Scientist: The target is the RNA-binding protein Hfq from Baumannia cicadellinicola subsp. Homalodisca coagulata.

Target sequence: MAQGQSLQDIFLNVLRRERIQVSIYLFNGIKLQGHIESFDQFVIVLKNTISQMVYKHAVSTIVPSKFVSHYANNSSNYSNHSGDRN

Starting minibinder: ENSFFSSSPSDVEIREIVGLLKQLREARRRGDEEEVERIKKELYKVVRRFAERNGAGAFIFLFDLQ

Here is the predicted structure of the unmutated complex.
Amino acid sequence: MAQGQSLQDIFLNVLRRERIQVSIYLFNGIKLQGHIESFDQFVIVLKNTISQMVYKHAVSTIVPSKFVSHYANNSSNYSNHSGDRN
Amino acid sequence: ENSFFSSSPSDVEIREIVGLLKQLREARRRGDEEEVERIKKELYKVVRRFAERNGAGAFIFLFDLQ
Repeated sequence: MAQGQSLQDIFLNVLRRERIQVSIYLFNGIKLQGHIESFDQFVIVLKNTISQMVYKHAVSTIVPSKFVSHYANNSSNYSNHSGDRN
Repeated sequence: ENSFFSSSPSDVEIREIVGLLKQLREARRRGDEEEVERIKKELYKVVRRFAERNGAGAFIFLFDLQ
């Protein structure tokens, strides 16, 4: 395991400060989307049209959706040549 | 199939990671430390393959909370 909890806090704070859109995947299969408004040791406050409190115990994975989109968009070959086999 | 070209970072790939994290929580509840370490190694490999397949470092935070 290469990453510690302090790295998680640093990353969460960057997501909060930069207002980066995220997807939060919960262990029960629910997927939430929004940006991180605030967080502490036990909870994350996720904002979209409303603010909702998400307990960290329920969270499996946090994925920056904007960052994932940048991968797909940076491949110009991907956008022009893909899908021919459809 | 065209899965290799359609295989962008997706819900399906992330839910594979979520499934392993569920197994990790269960192993911890049982106190099965050997299984915990095995699953952590598997998670590391899956996340690494995900990042290699989909380009640069996707920032996927795995909440490995107790």

Colleague: Every structure and effect on binding here is computed, not measured.

Scientist: The first mutant swaps binder Ala51 to Tyr and Phe59 to Gln. Ala51, in helix 2, has no steady contact, while loop residue Phe59 rests against target Phe11, Pro64 and Phe67. Does it bind more poorly than the start?

Colleague: No, it is predicted to bind more strongly, and becomes the running best, on which new swaps build. Gln59 gives up target Phe11, keeps Pro64 and Phe67, and reaches Val68, hydrogen bonding to its backbone. Tyr51 makes no lasting contact, so the glutamine's polar amide is the likelier contributor, though neither swap is isolated.

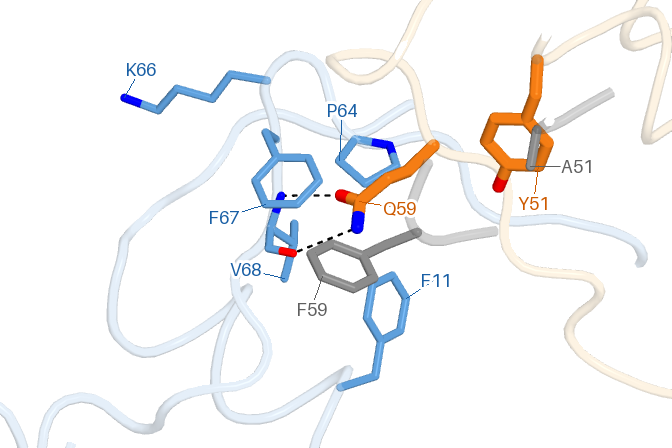
Binder Phe59 to Gln and Ala51 to Tyr, with old side chains gray, new ones orange, and target residues, including Phe11, Pro64, Phe67 and Val68, blue. Here and below, any dashes link polar atoms that lie close in one sampled model; a bond that most other predictions lack is treated as absent in the text.

Scientist: In binder helix 1, Asp11 hydrogen bonds to target Tyr25 and forms a salt bridge with Lys31. Binder Lys22 grazes target Phe27, while binder Arg25 leans on that ring and bonds to target His57's backbone. Asp11 to Val, Lys22 to Tyr and Arg25 to Trp: good idea or bad?

Colleague: Bad idea; predicted binding drops sharply. No reliable pose emerges, so the new contacts are unknown. Losing the charged residues' polar links may be responsible.

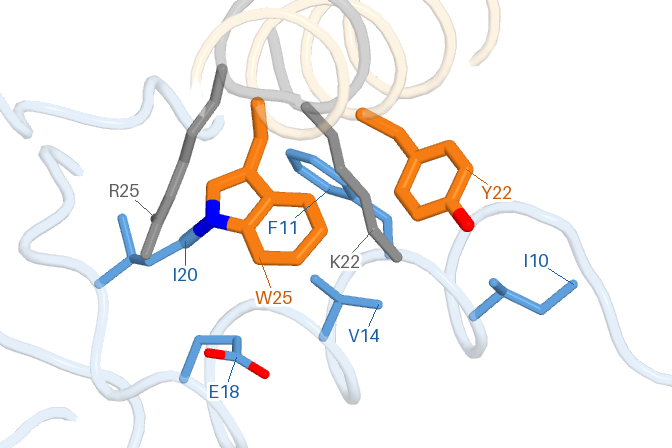
Binder Arg25 to Trp and Lys22 to Tyr, with the old binder overlaid on the new pose and target Phe11, Val14 and Glu18 drawn.

Scientist: What's the verdict on binder Asn2 to Pro, Lys22 to Arg and Asp64 to Gly? Asn2 has no steady partner, Lys22 grazes target Phe27, and loop residue Asp64 only brushes target Phe27, Val59 and Ser60.

Colleague: Favorable: stronger predicted binding, and all three carry forward. Arg22 hydrogen bonds to target Phe27's backbone, and Gly64 pairs backbone to backbone with target Ser60. Glycine's flexibility may let the loop settle along that strand, although arginine could contribute too.

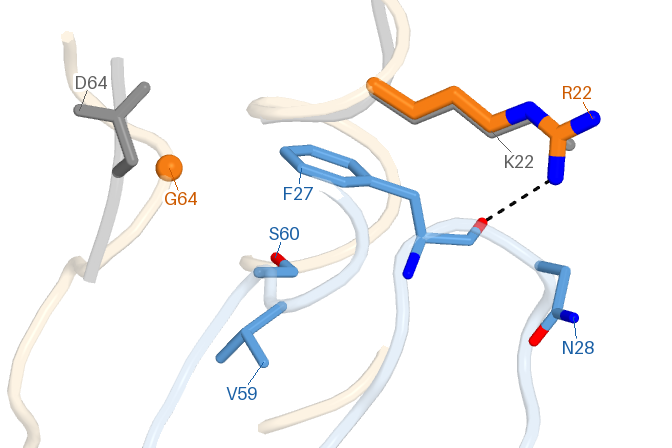
Binder Asp64 to Gly and Lys22 to Arg, with target Phe27, Asn28, Val59 and Ser60.

Scientist: Predict the consequence of binder Phe61 to Tyr and Gly64 to Asp. Phe61, in the same loop, touches target Phe11, Pro64 and Tyr71 and shares a backbone bond with Ile62. Gly64 has its bond to target Ser60.

Colleague: Probably weaker engagement, so neither stays. Tyr61 trades target Pro64 for Gln8, while Asp64 lies against target Phe27 and loses the Ser60 bond. Binder Phe63 also leaves target Leu12. Disrupted strand pairing is a plausible cause.

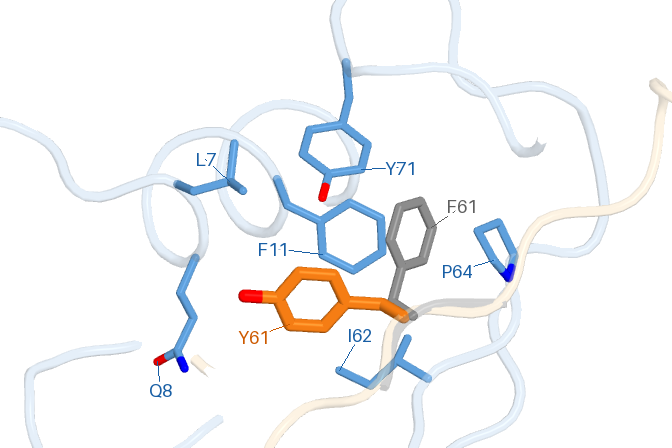
Binder Phe61 to Tyr, with target Gln8, Phe11, Ile62, Pro64 and Tyr71.

Scientist: Binder Glu1 and Ser3, in the opening loop, have no steady target contacts. Is it true that Glu1 to Ser with Ser3 to Glu binds more poorly than the running best?

Colleague: No, modelled binding is slightly stronger, and both swaps are kept. Neither new residue holds on to the target, so contacts don't explain the small gain.

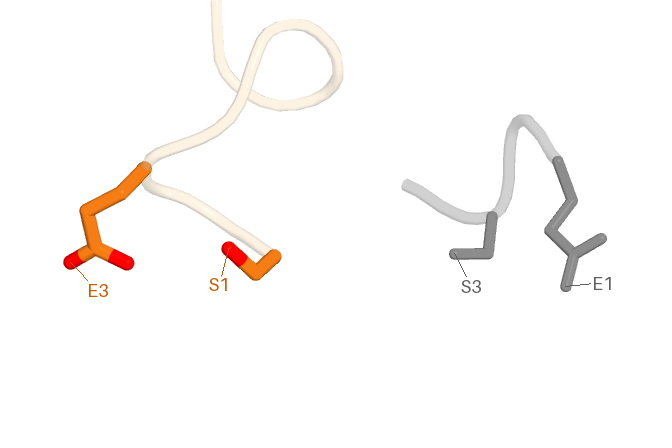
Binder Glu1 to Ser and Ser3 to Glu, with the old binder overlaid on the new pose and no target residue nearby.

Scientist: Binder Arg15 to Gln and Tyr44 to Arg: good idea or bad? Arg15, in helix 1, lies on target Tyr25 and bonds to Gly29's backbone. Tyr44, in helix 2, has no regular partner.

Colleague: Good idea; predicted affinity rises slightly, making this the running best. Gln15 keeps both interactions, so they apparently need no positive charge, and Arg44 finds no steady partner. Binder Val18 gains target Phe27, while binder Ile60 loses target Thr61. A subtle resettling of helix 1 may help.

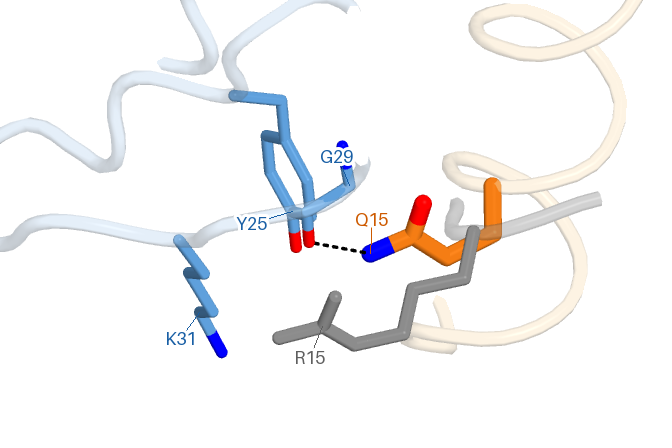
Binder Arg15 to Gln, with target Tyr25, Gly29 and Lys31.

Scientist: What's the verdict on binder Phe4 to Met and Ser6 to Ile? Neither loop residue engages the target steadily.

Colleague: Indifferent: no real computed change, so the running best stands. The replacements don't engage it either, which may be why, despite some shuffling of contacts elsewhere.

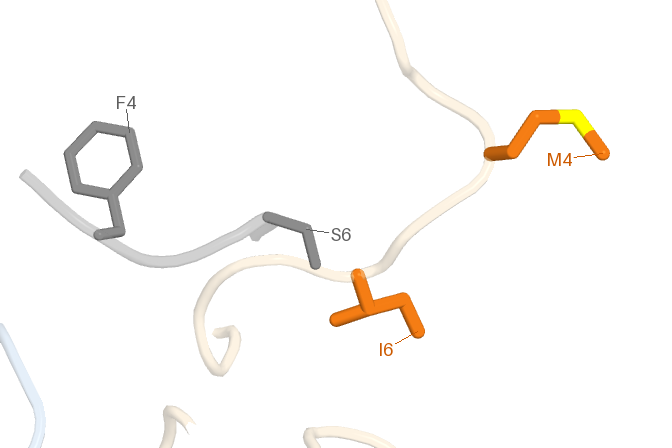
Binder Phe4 to Met and Ser6 to Ile, with the old binder overlaid on the new pose and no target residue nearby.

Scientist: Predict the consequence of binder Phe4 to Met with Phe61 to Tyr. Phe4 has no partner; Phe61 now sits against target Phe11 and Pro64 and pairs with Ile62.

Colleague: Probably no change in engagement, and neither is kept. Tyr61 loses target Pro64 and adds Gln8, Tyr71 and His81, but retains Phe11 and the Ile62 backbone bond. The two rings seem to do the same basic job.

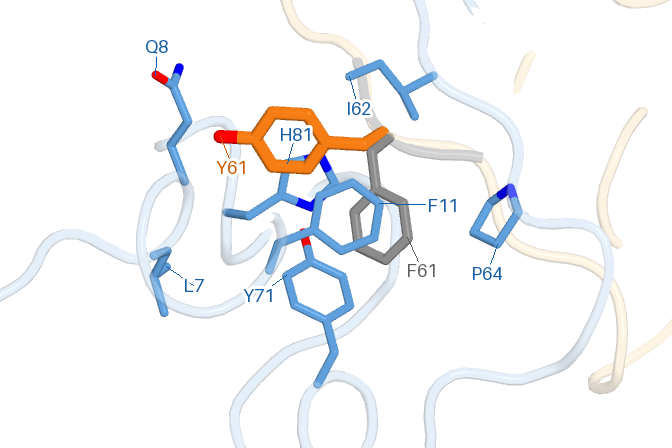
Binder Phe61 to Tyr, with target Gln8, Phe11, Ile62, Tyr71 and His81.

Scientist: Now binder Phe61 to Tyr comes with Glu33 to Arg and Gly57 to Glu. Glu33, in helix 2, lacks steady contacts, and loop residue Gly57 skims target Phe67. Does this mutant bind more poorly?

Colleague: No, predicted binding is comparable, and the running best stays. Arg33 remains unengaged and Glu57 still only skims. Binder Gln59 loses its packing against target Pro64 and Val68, but Tyr61 preserves target Phe11 and Ile62, which may help keep the loop anchored.

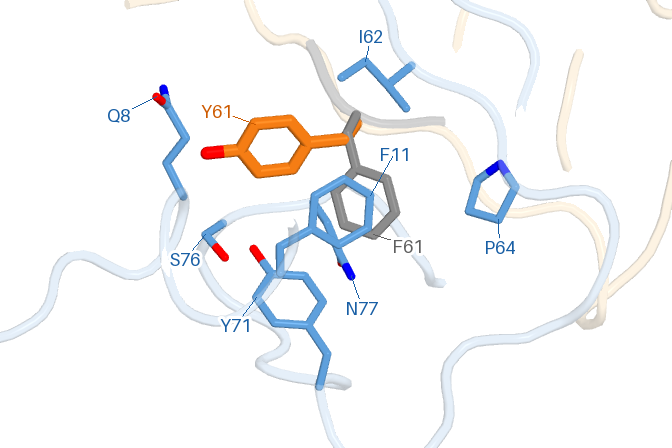
Binder Phe61 to Tyr, with target Gln8, Phe11, Ile62, Pro64 and Tyr71.

Scientist: Binder Pro2 to Asn, Tyr51 to Arg and Phe61 to Tyr: good idea or bad? Of these, only Phe61 has steady contacts, with target Phe11, Pro64 and Ile62.

Colleague: Neither, really. Modelled binding holds steady, and nothing carries forward. Asn2 brushes target Gln33, Arg51 has no partner, and Tyr61 meets target Gln8 and Phe11 while keeping its backbone bond. That suggests binder Tyr51 is dispensable.

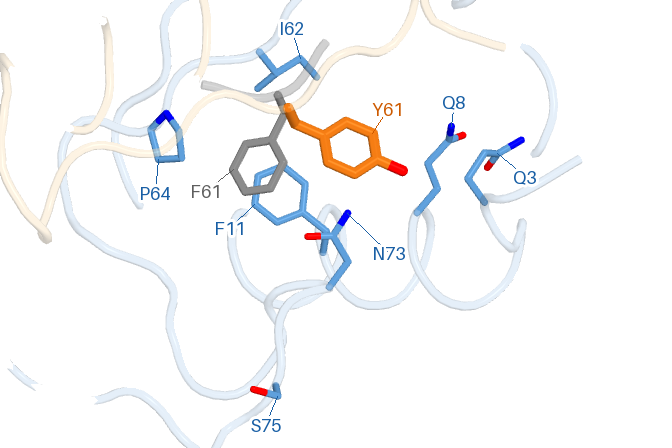
Binder Phe61 to Tyr, with target Gln8, Phe11, Ile62 and Pro64.

Scientist: What's the verdict on binder Phe61 to Tyr with Ala56 to Pro? Ala56 is a loop residue that just reaches target Phe67.

Colleague: Indifferent: no real predicted change, so both are left behind. Pro56 grazes target Phe67 and Gly83. Tyr61 keeps phenylalanine's contacts and adds a hydrogen bond to target Tyr71. Such a bond may gain little if it merely replaces one to water.

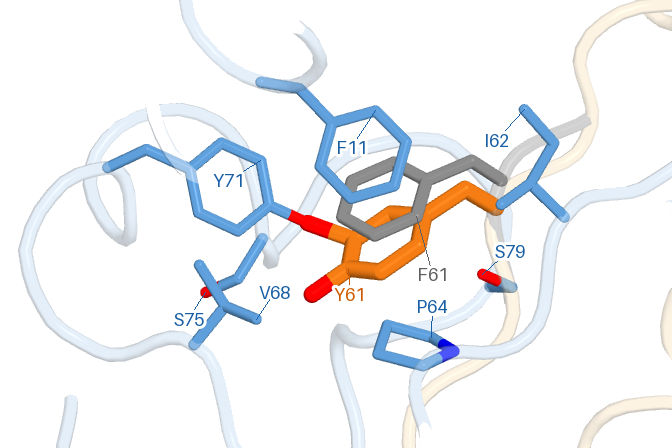
Binder Phe61 to Tyr, with target Phe11, Ile62, Pro64 and Tyr71.

Scientist: Predict the consequence of binder Ile60 to Leu and Leu65 to Pro. Both are in the closing loop, where Ile60 rests on target Val63 and Leu65 has no steady partner.

Colleague: Probably weaker engagement, so the running best holds. Leu60 only brushes target Thr61, Ile62 and Val63, Pro65 stays unengaged, and binder Gly64 exchanges its bond to target Ser60 for one to Gln8. Leucine's different branching or proline's rigid backbone could disturb the fit along the strand.

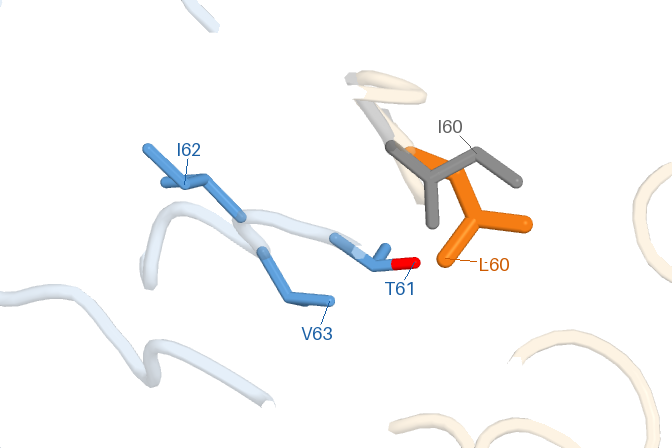
Binder Ile60 to Leu, with target Thr61, Ile62 and Val63.

Scientist: Binder Leu21, in helix 1, touches target Ser60, while binder Leu65 is unengaged. Is it true that Leu21 to Phe with Leu65 to Gln binds more poorly?

Colleague: Yes, it is predicted to bind far more poorly. Phe21 lies against target Phe27 instead, and Gln65 skims target Gln8 and Tyr78. Binder Gln15 and Arg25 lose their bonds to target Gly29 and His57, so the larger ring may nudge the helix out of place.

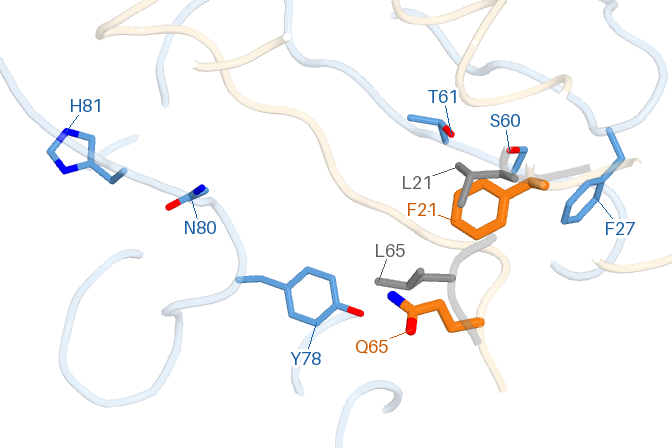
Binder Leu21 to Phe and Leu65 to Gln, with target Phe27, Ser60 and Tyr78.

Scientist: Binder Phe4 to Tyr, Gln15 to Tyr and Leu65 to Val: good idea or bad? Only Gln15 has steady partners, target Tyr25 and the Gly29 backbone.

Colleague: Neither; expected binding is about level, and none is adopted. Tyr15 keeps both partners, Val65 reaches target Tyr78, and Tyr4 stays unengaged. Some other helix contacts come and go. Arginine, glutamine and tyrosine all make the same key contacts at binder position 15, which looks tolerant.

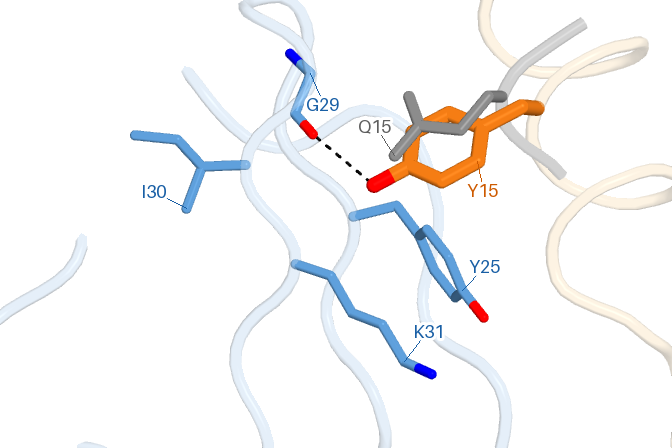
Binder Gln15 to Tyr, with target Tyr25, Gly29, Ile30 and Lys31.

Scientist: What's the verdict on binder Tyr51 to Ser, Gln59 to Trp and Gln66 to Thr? Tyr51 has no partner, Gln59 holds target Pro64, Phe67 and Val68, and terminal Gln66 grazes target Gln8.

Colleague: Unfavorable: much weaker predicted binding. Trp59 keeps the bond to target Val68 but trades Pro64 and Phe67 for Phe11. Ser51 brushes target Asn80, and Thr66 has no steady contact. The binder shifts, and its Gln15 leaves target Tyr25 and Gly29. Tryptophan's bulk may drive that, though three swaps share the suspicion.

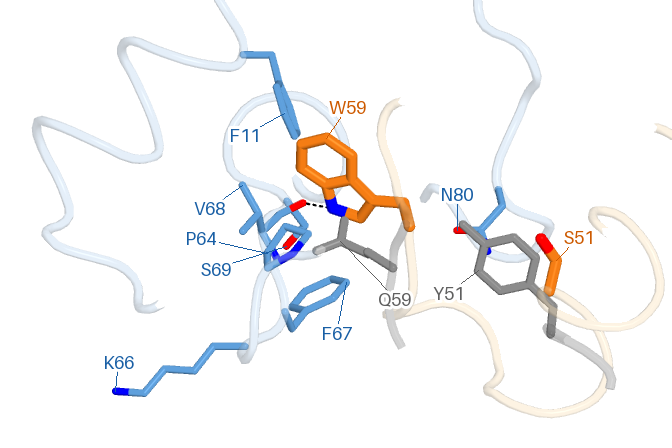
Binder Gln59 to Trp and Tyr51 to Ser, with target Phe11, Pro64, Phe67, Val68 and Asn80.

Scientist: Predict the consequence of binder Ile14 to Phe and Gly64 to Lys. Ile14, in helix 1, nestles against target Tyr25 and Val63, and Gly64 pairs with target Ser60.

Colleague: Probably far weaker engagement, with no trustworthy pose to read contacts from. Both swaps enlarge interface residues, so crowding at either is a reasonable guess.

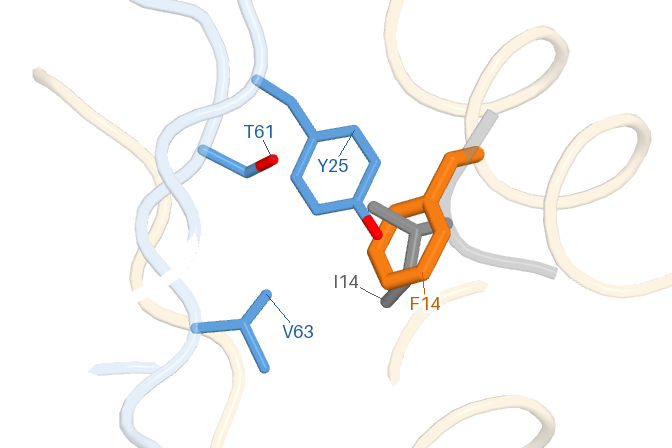
Binder Ile14 to Phe, with target Tyr25, Thr61 and Val63.

Scientist: Take binder Pro2 to Asn and Gly64 to Asp, where Pro2 is unengaged and Gly64 bonds to target Ser60. Does that bind more poorly than the running best?

Colleague: Yes, computed binding is much weaker. Asn2 has no steady partner, and Asp64 loses the bond, merely grazing target Gln8. Asn2 also appears in a neutral mutant, whereas both mutants restoring Asp64 lose that bond and fare worse. That points toward position 64 without isolating it.

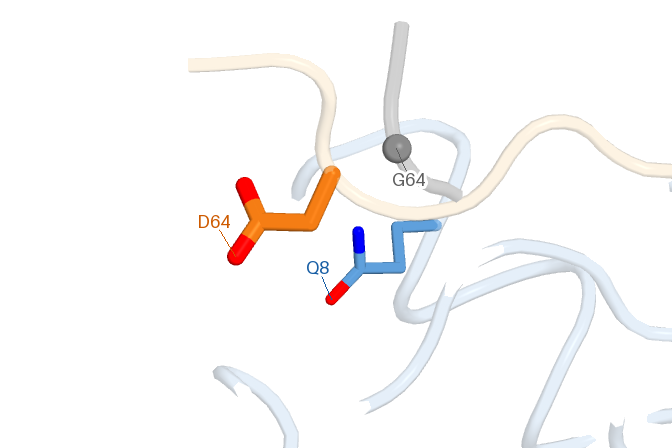
Binder Gly64 to Asp, with the old binder overlaid on the new pose and target Gln8 drawn.

Scientist: Binder Gln59 to Tyr and Phe61 to Tyr: good idea or bad? Gln59 touches target Pro64 and Phe67 and bonds to Val68; Phe61 has target Phe11, Pro64 and Ile62.

Colleague: Bad idea; predicted binding drops. Tyr59 keeps the packing and adds target Asn80, but loses the Val68 bond. Tyr61 keeps target Phe11 and Ile62 and adds bonds to Gln8 and Asn77. Since Tyr61 is often neutral, position 59 is the likelier cause. Trp59 keeps the bond in a mutant that also suffers, so aromatic bulk may matter too.

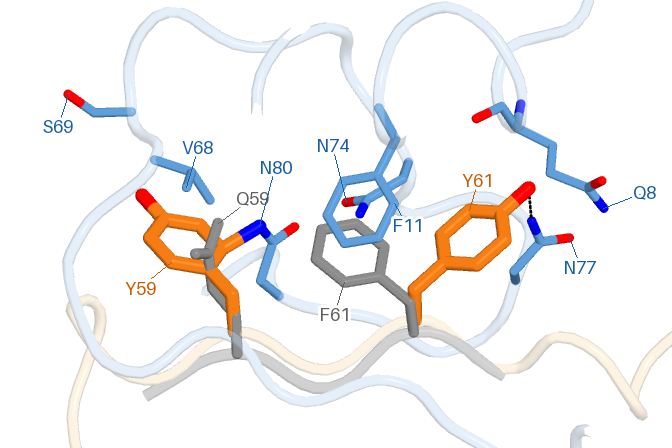
Binder Gln59 to Tyr and Phe61 to Tyr, with target Gln8, Phe11, Val68, Asn77 and Asn80.

Scientist: What's the verdict on binder Pro9 to Leu and Phe61 to Trp? Pro9, in the loop before helix 1, skims target Val63, and Phe61 has the same three partners.

Colleague: Unfavorable: far weaker modelled binding. Leu9 reaches target Tyr25 and Thr61, and Trp61 spreads over target Leu7, Gln8, Phe11, Tyr71, Asn77 and Ser79. But the binder moves: its Asp11 loses target Tyr25 and Lys31, and its Ile14 loses target Val63. The new contacts apparently cannot repay the loss of those helix anchors.

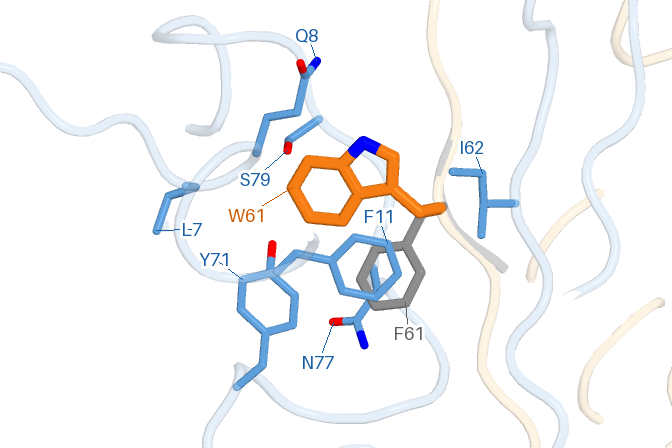
Binder Phe61 to Trp, with target Leu7, Gln8, Phe11, Ile62 and Tyr71.

Scientist: Which design is best overall?

Colleague: The one completed by Arg15 to Gln and Tyr44 to Arg, which also carries binder Ser1, Pro2, Glu3, Arg22, Tyr51, Gln59 and Gly64. It is predicted to bind far better than the start, with moderate confidence in the modelled interface.

Final sequence: SPEFFSSSPSDVEIQEIVGLLRQLREARRRGDEEEVERIKKELRKVVRRFYERNGAGAQIFLFGLQ

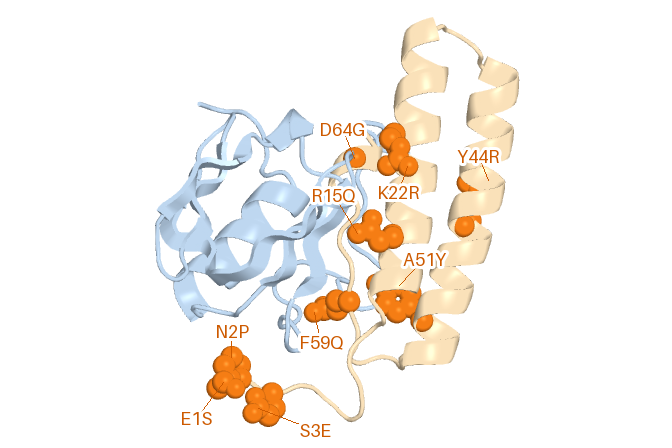
The whole final complex, with the target pale blue, the binder pale orange, and side chains that differ from the start as orange spheres.

Scientist: So what does this target want from a binder?

Colleague: The predictions favor a helix across target Tyr25 and Phe27, and a loop paired with the target strand at Ser60 and Ile62. On the binder helix, that means acidic Asp11 facing target Lys31, aliphatic side chains at binder positions 14, 18 and 21, and hydrogen bond donors at 15, 22 and 25 reaching the target backbone.

In the binder loop, they favor polar Gln59 beside target Val68, branched Ile60 on target Val63, phenylalanine or tyrosine at 61 against target Phe11, and glycine at 64. Binder Phe63, never varied, covers target Phe11, Leu12, Val59 and Ile62 and bonds to the Ser60 backbone.

They disfavor mutants that replace the charged helix anchors, put aromatic rings at binder positions 14, 21 or 59, or place aspartate or lysine at 64. The same goes for binder Leu9 with Trp61, and Leu60 with Pro65. These swaps all come in groups, so individual blame is inferred. Extra contacts with the target's C-terminal tail bring no consistent predicted gain, and keeping the helix seated and the backbone paired appears to matter more.